The target is a Hint domain-containing protein from Phaeovulum vinaykumarii.

Target sequence: MNVWMTNAGAPAPHDAPVSHRAARGAVASLPGGLAQGTLILTLDGALPVEHLVPCDRVITRAGMRRVVAVEALSTRTASRRQVRVAPGALGHNRPDRALILAADTPVFVRDWRAQALCGAAQGCVPAERLIDGEFVTECDAPTRLFRLIFDSDQVIYADGVEIGCLIETADTLAA

Starting binder sequence: QGLSRREAKELFNAEKRLLRAARRIAEGDDDPDSLDRFLRFFERVENLFYKYRNKMDDESREFFRRLLRRFDRLKRRLERR

Folding the sequences together gives this model.
Amino acid sequence: MNVWMTNAGAPAPHDAPVSHRAARGAVASLPGGLAQGTLILTLDGALPVEHLVPCDRVITRAGMRRVVAVEALSTRTASRRQVRVAPGALGHNRPDRALILAADTPVFVRDWRAQALCGAAQGCVPAERLIDGEFVTECDAPTRLFRLIFDSDQVIYADGVEIGCLIETADTLAA
Amino acid sequence: QGLSRREAKELFNAEKRLLRAARRIAEGDDDPDSLDRFLRFFERVENLFYKYRNKMDDESREFFRRLLRRFDRLKRRLERR
Repeated sequence: MNVWMTNAGAPAPHDAPVSHRAARGAVASLPGGLAQGTLILTLDGALPVEHLVPCDRVITRAGMRRVVAVEALSTRTASRRQVRVAPGALGHNRPDRALILAADTPVFVRDWRAQALCGAAQGCVPAERLIDGEFVTECDAPTRLFRLIFDSDQVIYADGVEIGCLIETADTLAA
Repeated sequence: QGLSRREAKELFNAEKRLLRAARRIAEGDDDPDSLDRFLRFFERVENLFYKYRNKMDDESREFFRRLLRRFDRLKRRLERR
């Protein structure tokens, strides 16, 4: 009953151990998941997502950022809906090969899709909002998924597609 | 880039309807109403493309050109009776 009262009263600086545990709880509810084998653009080349470790130097839209954590999503969440994005489905050979995503994965879009779905020139939308029945479809055979976690919202490059790695659970990009 | 939200939604929805109609035909649906919907949705996408192409960026224009070309053969076959 009083859990937040005892935690909220801490005058600790921004990185207190107690606040780290609270952030960890919030991190556990984050959207997104990338299929095993998805290549992530890093300063050390394009590396499979499952090979990344904390402190690896990932290239983002905001420049280089170090990975805080790499989370393997449980196979118990195999009922988590997945989306297959065909090669070139998002234009200009993006992705350059089939990309499998959890349905709630934020996809950064900068074309007519952003204006249609976000009312803006660019923004993140859940992958499921991009399903069109041909180029972007539901995936029938779910695969093992991974999530990259940073200390702030980032947009990374996964098989050439800009993918949001958000640190909050709110999905504000719904139509 | 210069599209309003309403204009972008028209394109987005028209594209989805065309793709779903085309898939039904590819899966063997030969009901005259289904063929009619495909033809109407193709024409809708084509009309919207020409109406809004000057408001689109190059990437979006190329996407819709490829989309229309992909289904143009099917459309012409269906129009010939």

Every structure and effect described here comes from computing and comparing predictions, with nothing measured.

Leu19, in the binder's first helix, rests against the target's Asp132, Glu134 and Phe135. If the binder carried asparagine in place of Leu19, would its binding get stronger?

Prediction: No, binding is expected to stay about the same, so the starting sequence remains the working design. Asparagine hydrogen-bonds to the backbone of target Asp132 and touches Gly133 and Glu134, while binder Arg23 loses its salt bridge to Glu134. Gains and losses may cancel.

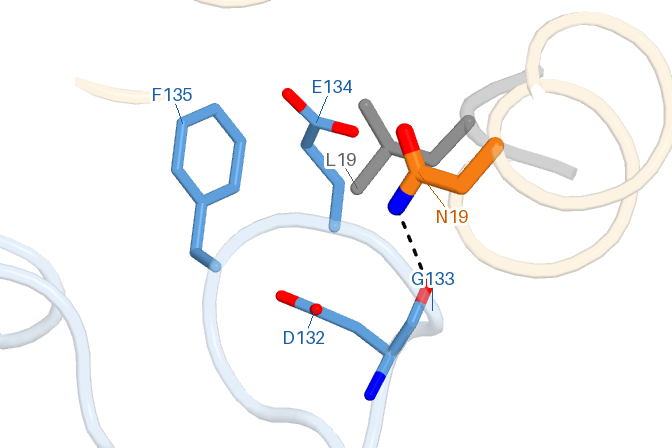
Asparagine in place of Leu19 beside target Asp132 to Phe135, with the old side chain gray, the new one orange and target residues blue. Only one of the repeated predictions is pictured each time, with dashes for its possible hydrogen bonds; the text counts only contacts that most of the models share.

Arg70, in the binder's third helix, forms a salt bridge with target Glu134 and leans on Phe135. What would phenylalanine in place of Arg70 do to complex formation?

Prediction: Complex formation is predicted to be strongly disfavoured, and Arg70 stays. The variant cannot be placed reliably on the target, but a likely cause is that an uncharged ring cannot pair with glutamate.

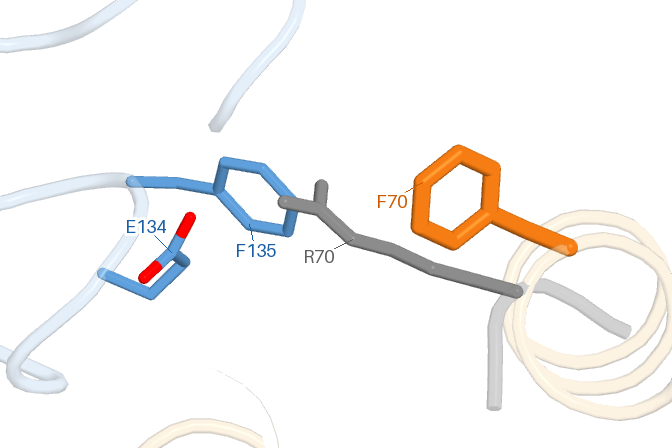
Phenylalanine in place of Arg70, with target Glu134 and Phe135.

Binder Glu59, also in the third helix, touches target His92, pairs with Arg94 and sits near the similarly charged Asp111. Would a variant with glutamine in place of Glu59 be preferred over the working design?

Prediction: No, neither is predicted to bind better, and the replacement is dropped. Glutamine only grazes target Arg94. Removing the charge may relieve repulsion from Asp111 about as much as it costs in attraction to Arg94.

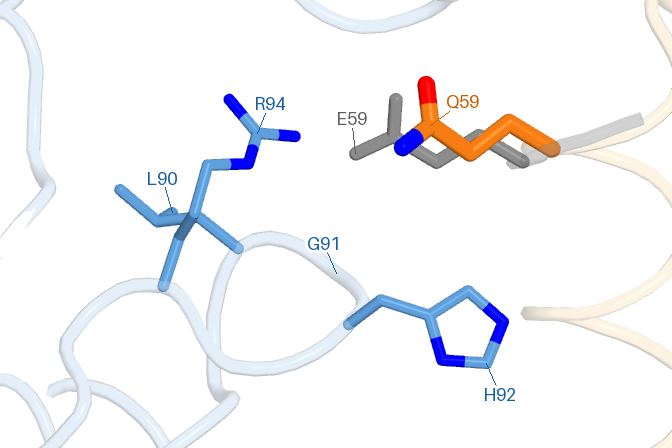
Glutamine in place of Glu59, with target Leu90, Gly91, His92 and Arg94.

Ala8, in the binder's first helix, lies against target Gln115 and Ala116. Would the binder bind better or worse with leucine in place of Ala8?

Prediction: Far worse, as modelled, so alanine stays. No dependable bound arrangement emerges. The helices probably approach too closely here to admit a bulky side chain.

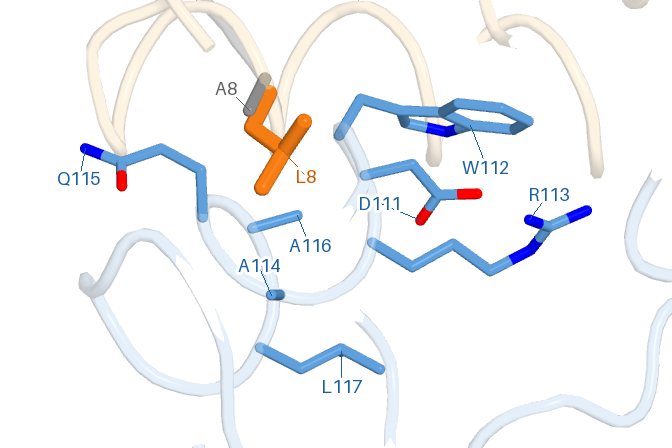
Leucine in place of Ala8, overlaid on the earlier design's pose, with target Asp111 to Leu117.

Phe64, in the binder's third helix, meets target Trp112. If the binder carried isoleucine in place of Phe64, would it hold the target more tightly?

Prediction: No, binding is predicted to weaken, and Phe64 is retained. The variant's position on the target is uncertain, though a shorter, branched side chain plausibly covers tryptophan less well than an aromatic ring does.

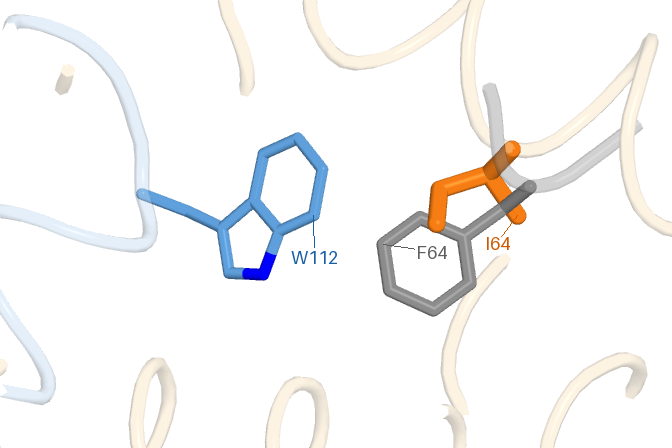
Isoleucine in place of Phe64, with target Trp112.

Lys16, in the binder's first helix, lies alongside target Asp132. How would isoleucine in place of Lys16 affect complex formation?

Prediction: Complex formation is predicted to be disfavoured, and the working design is unchanged. Isoleucine still touches Asp132, but binder Leu3 and Arg5 lose hydrogen bonds to target Gln115 and Leu117, respectively. A purely hydrocarbon side chain may be a poor neighbour for aspartate.

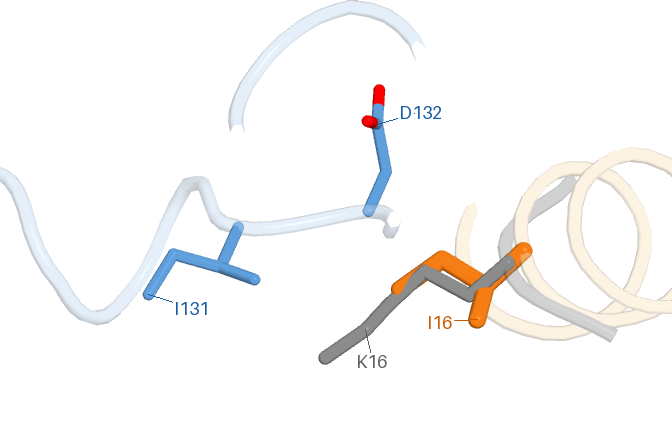
Isoleucine in place of Lys16, with target Ile131 and Asp132.

This round returns to binder Leu19, which contacts target Asp132, Glu134 and Phe135. Would isoleucine in place of Leu19 be preferred for engaging the target?

Prediction: Yes, it is predicted to bind far better, and this variant becomes the working design. Isoleucine lies along target Asp132, Gly133 and Glu134. Binder Glu59 gains a hydrogen bond to target His92, and binder Arg66 to the backbone of target Gly88, although binder Arg23 loses its salt bridge and Arg70 its contact with target Phe135. Unlike leucine and asparagine, isoleucine branches next to the backbone, which may seat the helix better against this loop.

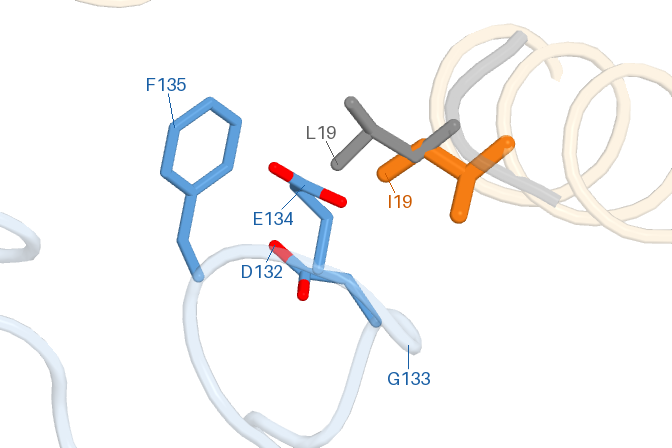
Isoleucine in place of Leu19, with target Asp132 to Phe135.

Binder Glu59 now hydrogen-bonds to target His92 and pairs with Arg94. Would binding be better or worse with aspartate in place of Glu59?

Prediction: Better, as computed, and the replacement is carried forward. Aspartate keeps the salt bridge and nestles against target Gly91 and His92, while binder Asp57 comes to touch target Asp111. Keeping the charge on a shorter side chain may draw the surfaces closer, something the neutral, longer glutamine does not offer.

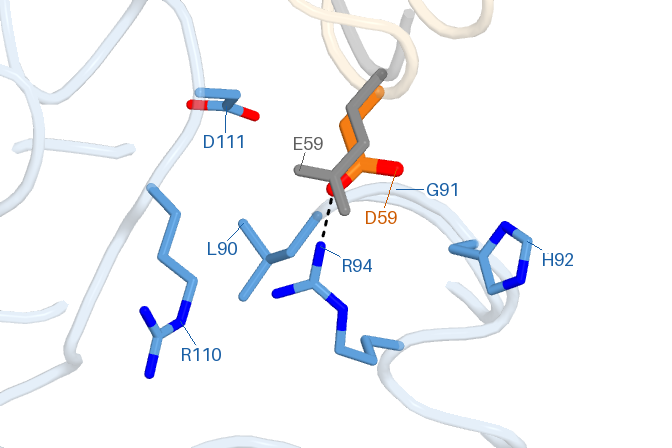
Aspartate in place of Glu59, with target Gly91, His92, Arg94 and Asp111.

In the working design, Lys16 only brushes target Ile131 and Asp132. If the binder carried glutamate in place of Lys16, would binding strengthen?

Prediction: No, it is expected to weaken greatly, so the replacement is discarded. Glutamate finds no lasting partner, and neighbouring binder Glu15 loses contact with target Asp132. Repulsion among these acidic side chains is the likely cause.

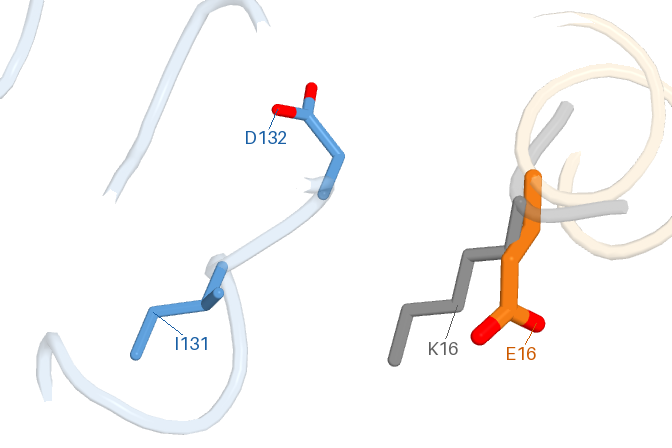
Glutamate in place of Lys16, with target Ile131 and Asp132.

Binder Ala8 still sits against target Gln115 and Ala116. With Ile19 and Asp59 now in the binder, what would leucine in place of Ala8 do to complex formation?

Prediction: It is again predicted to be strongly disfavoured, and alanine stays. Leucine touches target Trp112 and Gln115, while binder Leu3 loses its Trp112 contact and Gln115 hydrogen bond, and binder Arg5 leaves target Gly119. The added bulk seems to pry away the start of the binder.

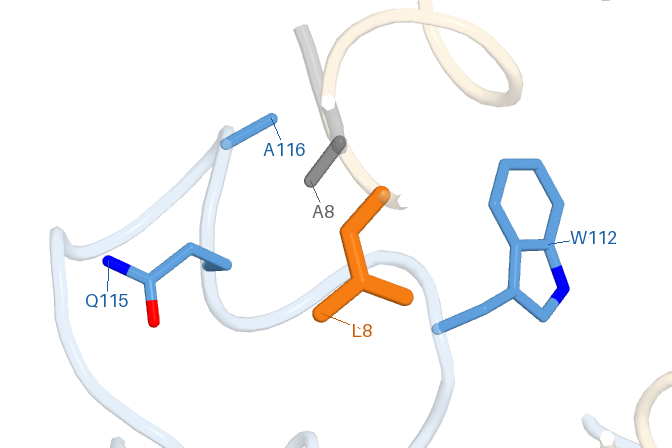
Leucine in place of Ala8, with target Trp112, Gln115 and Ala116.

Binder Lys16 skims target Ile131 and Asp132, while its helix neighbour Arg17 has no consistent contact with the target. Would a variant with histidine in place of Lys16 and alanine in place of Arg17 be preferred?

Prediction: Yes, it is predicted to bind better, and both replacements join the working design. Histidine hydrogen-bonds to the backbone of target Ile131 and rests on Asp132, while alanine stays out of contact. Histidine offers a hydrogen-bond donor that the isoleucine and glutamate side chains lack, perhaps better placed than lysine's, but neither replacement is tested alone, so neither can take the credit.

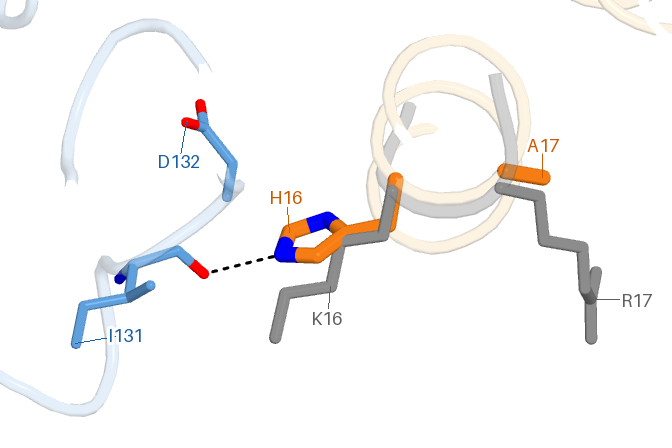
Histidine in place of Lys16 and alanine in place of Arg17, with target Ile131 and Asp132.

Phe71, in the binder's third helix, touches target Glu134. Would the binder bind better or worse with methionine in place of Phe71?

Prediction: Worse, as modelled, and Phe71 stays. Methionine makes no sustained contact, and the distant binder Arg5 loses its hydrogen bond to target Ala116. The rigid ring may support the interface better than a flexible chain.

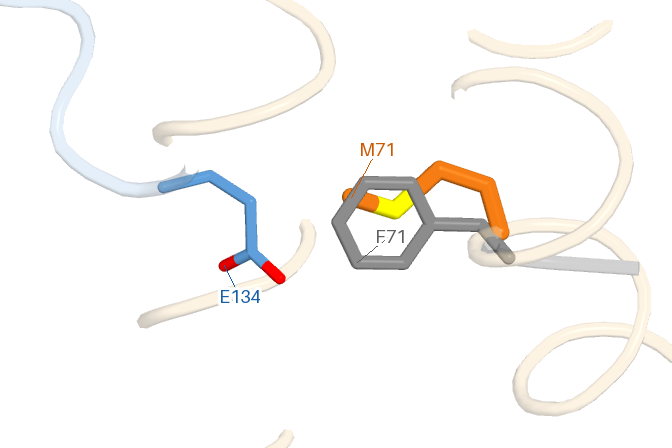
Methionine in place of Phe71, with target Glu134.

Arg5, early in the binder's first helix, touches target Gln115 and Gly119 and hydrogen-bonds to the backbone of Ala116 and Leu117. If the binder carried glutamine in place of Arg5, would binding get stronger?

Prediction: No, predicted binding is about the same, and arginine is kept. Glutamine still bonds to target Ala116 and touches Gly119, which suggests that a positive charge is not essential here.

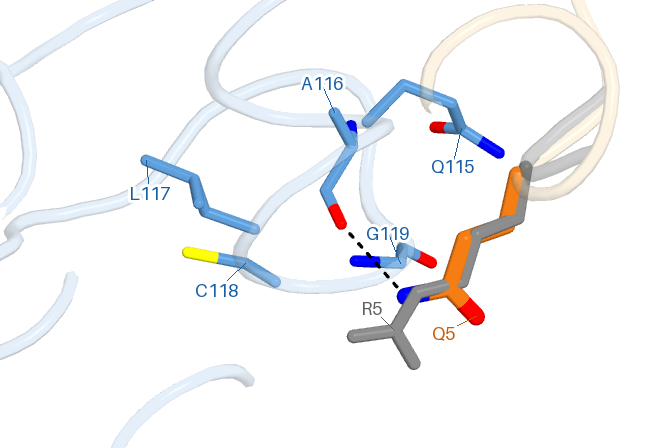
Glutamine in place of Arg5, with target Gln115 to Gly119.

Binder Arg5 reaches that same stretch of target backbone, whereas Leu35, in the binder's second helix, has no regular target partner. How would glutamine in place of Arg5, together with isoleucine in place of Leu35, affect complex formation?

Prediction: The pair is predicted to leave it essentially unaffected, and neither is adopted. Glutamine again bonds to target Ala116 and meets Gly119. Isoleucine remains off the interface, where so conservative a change probably matters little.

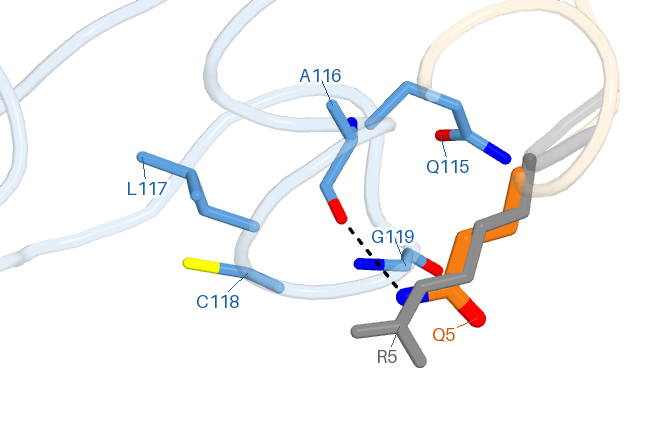
Glutamine in place of Arg5 in the paired variant, with target Gln115 to Gly119.

Arg66, in the binder's third helix, hydrogen-bonds to the backbone of target Pro87 and Gly88 and lies against Phe135. Would leucine in place of Arg66 be preferred over the working design?

Prediction: No, neither is expected to bind better, so Arg66 remains. Leucine keeps the Phe135 contact without the hydrogen bonds, and binder Asp59 slips off target Gly91. Nonpolar contact with the ring may be what counts most here.

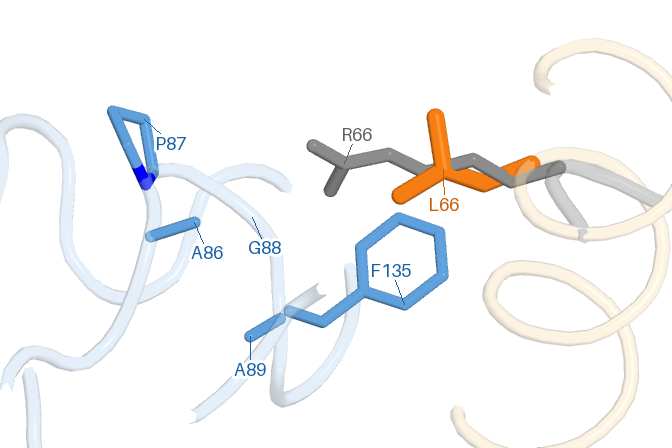
Leucine in place of Arg66, with target Ala86 to Ala89 and Phe135.

Leu74, further along the binder's third helix, makes no persistent contact with the target. Would binding be better or worse with arginine in place of Leu74?

Prediction: Worse, as computed, and leucine stays. Arginine gains no partner, while binder Arg5, Glu15 and Asp59 lose interactions with target Ala116, Asp132 and Gly91, respectively. Local contacts do not explain this, though the charge may disturb the binder's own helix packing.

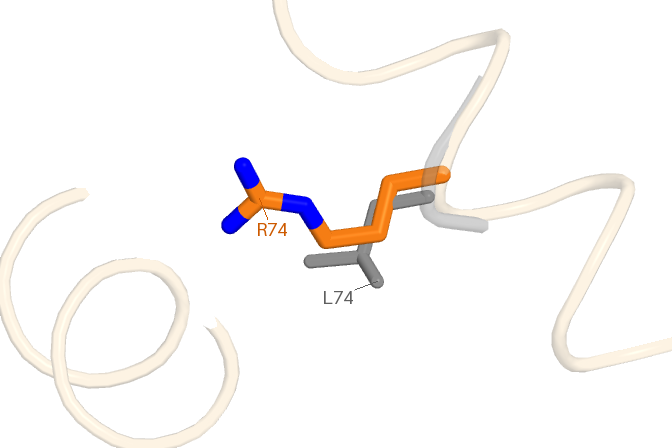
Arginine in place of Leu74, with no target residue near enough to draw.

The best design carries isoleucine in place of Leu19, aspartate in place of Glu59, histidine in place of Lys16 and alanine in place of Arg17. It is predicted to bind far better than the starting design, with a confidently modelled interface.

Final binder sequence: QGLSRREAKELFNAEHALIRAARRIAEGDDDPDSLDRFLRFFERVENLFYKYRNKMDDDSREFFRRLLRRFDRLKRRLERR

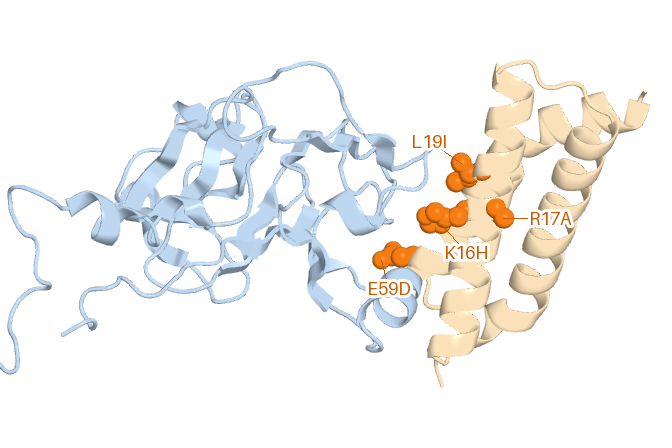
The whole final complex, with the target pale blue, the binder pale orange and side chains that differ from the start as orange spheres.

Along the target loop from Ile131 to Phe135, the predictions favour isoleucine at binder position 19, arginine at 70 to pair with target Glu134, and an aromatic ring at 71. They also favour a hydrogen-bonding histidine at 16, tested only alongside alanine at 17. Facing target His92 and Arg94, a short acidic side chain does best at binder position 59.

Against the target helix bearing Trp112, Gln115 and Ala116, they favour a small residue at binder position 8 and an aromatic one at 64. Binder positions 5 and 66 are more forgiving, accepting glutamine and leucine, respectively.

The changes to avoid in the binder, by these predictions, are bulk at 8, an acidic or purely hydrocarbon side chain at 16, trading the salt bridge at 70 for a ring, giving up the rings at 64 or 71, and arginine at 74, even though that position has no lasting contact with the target.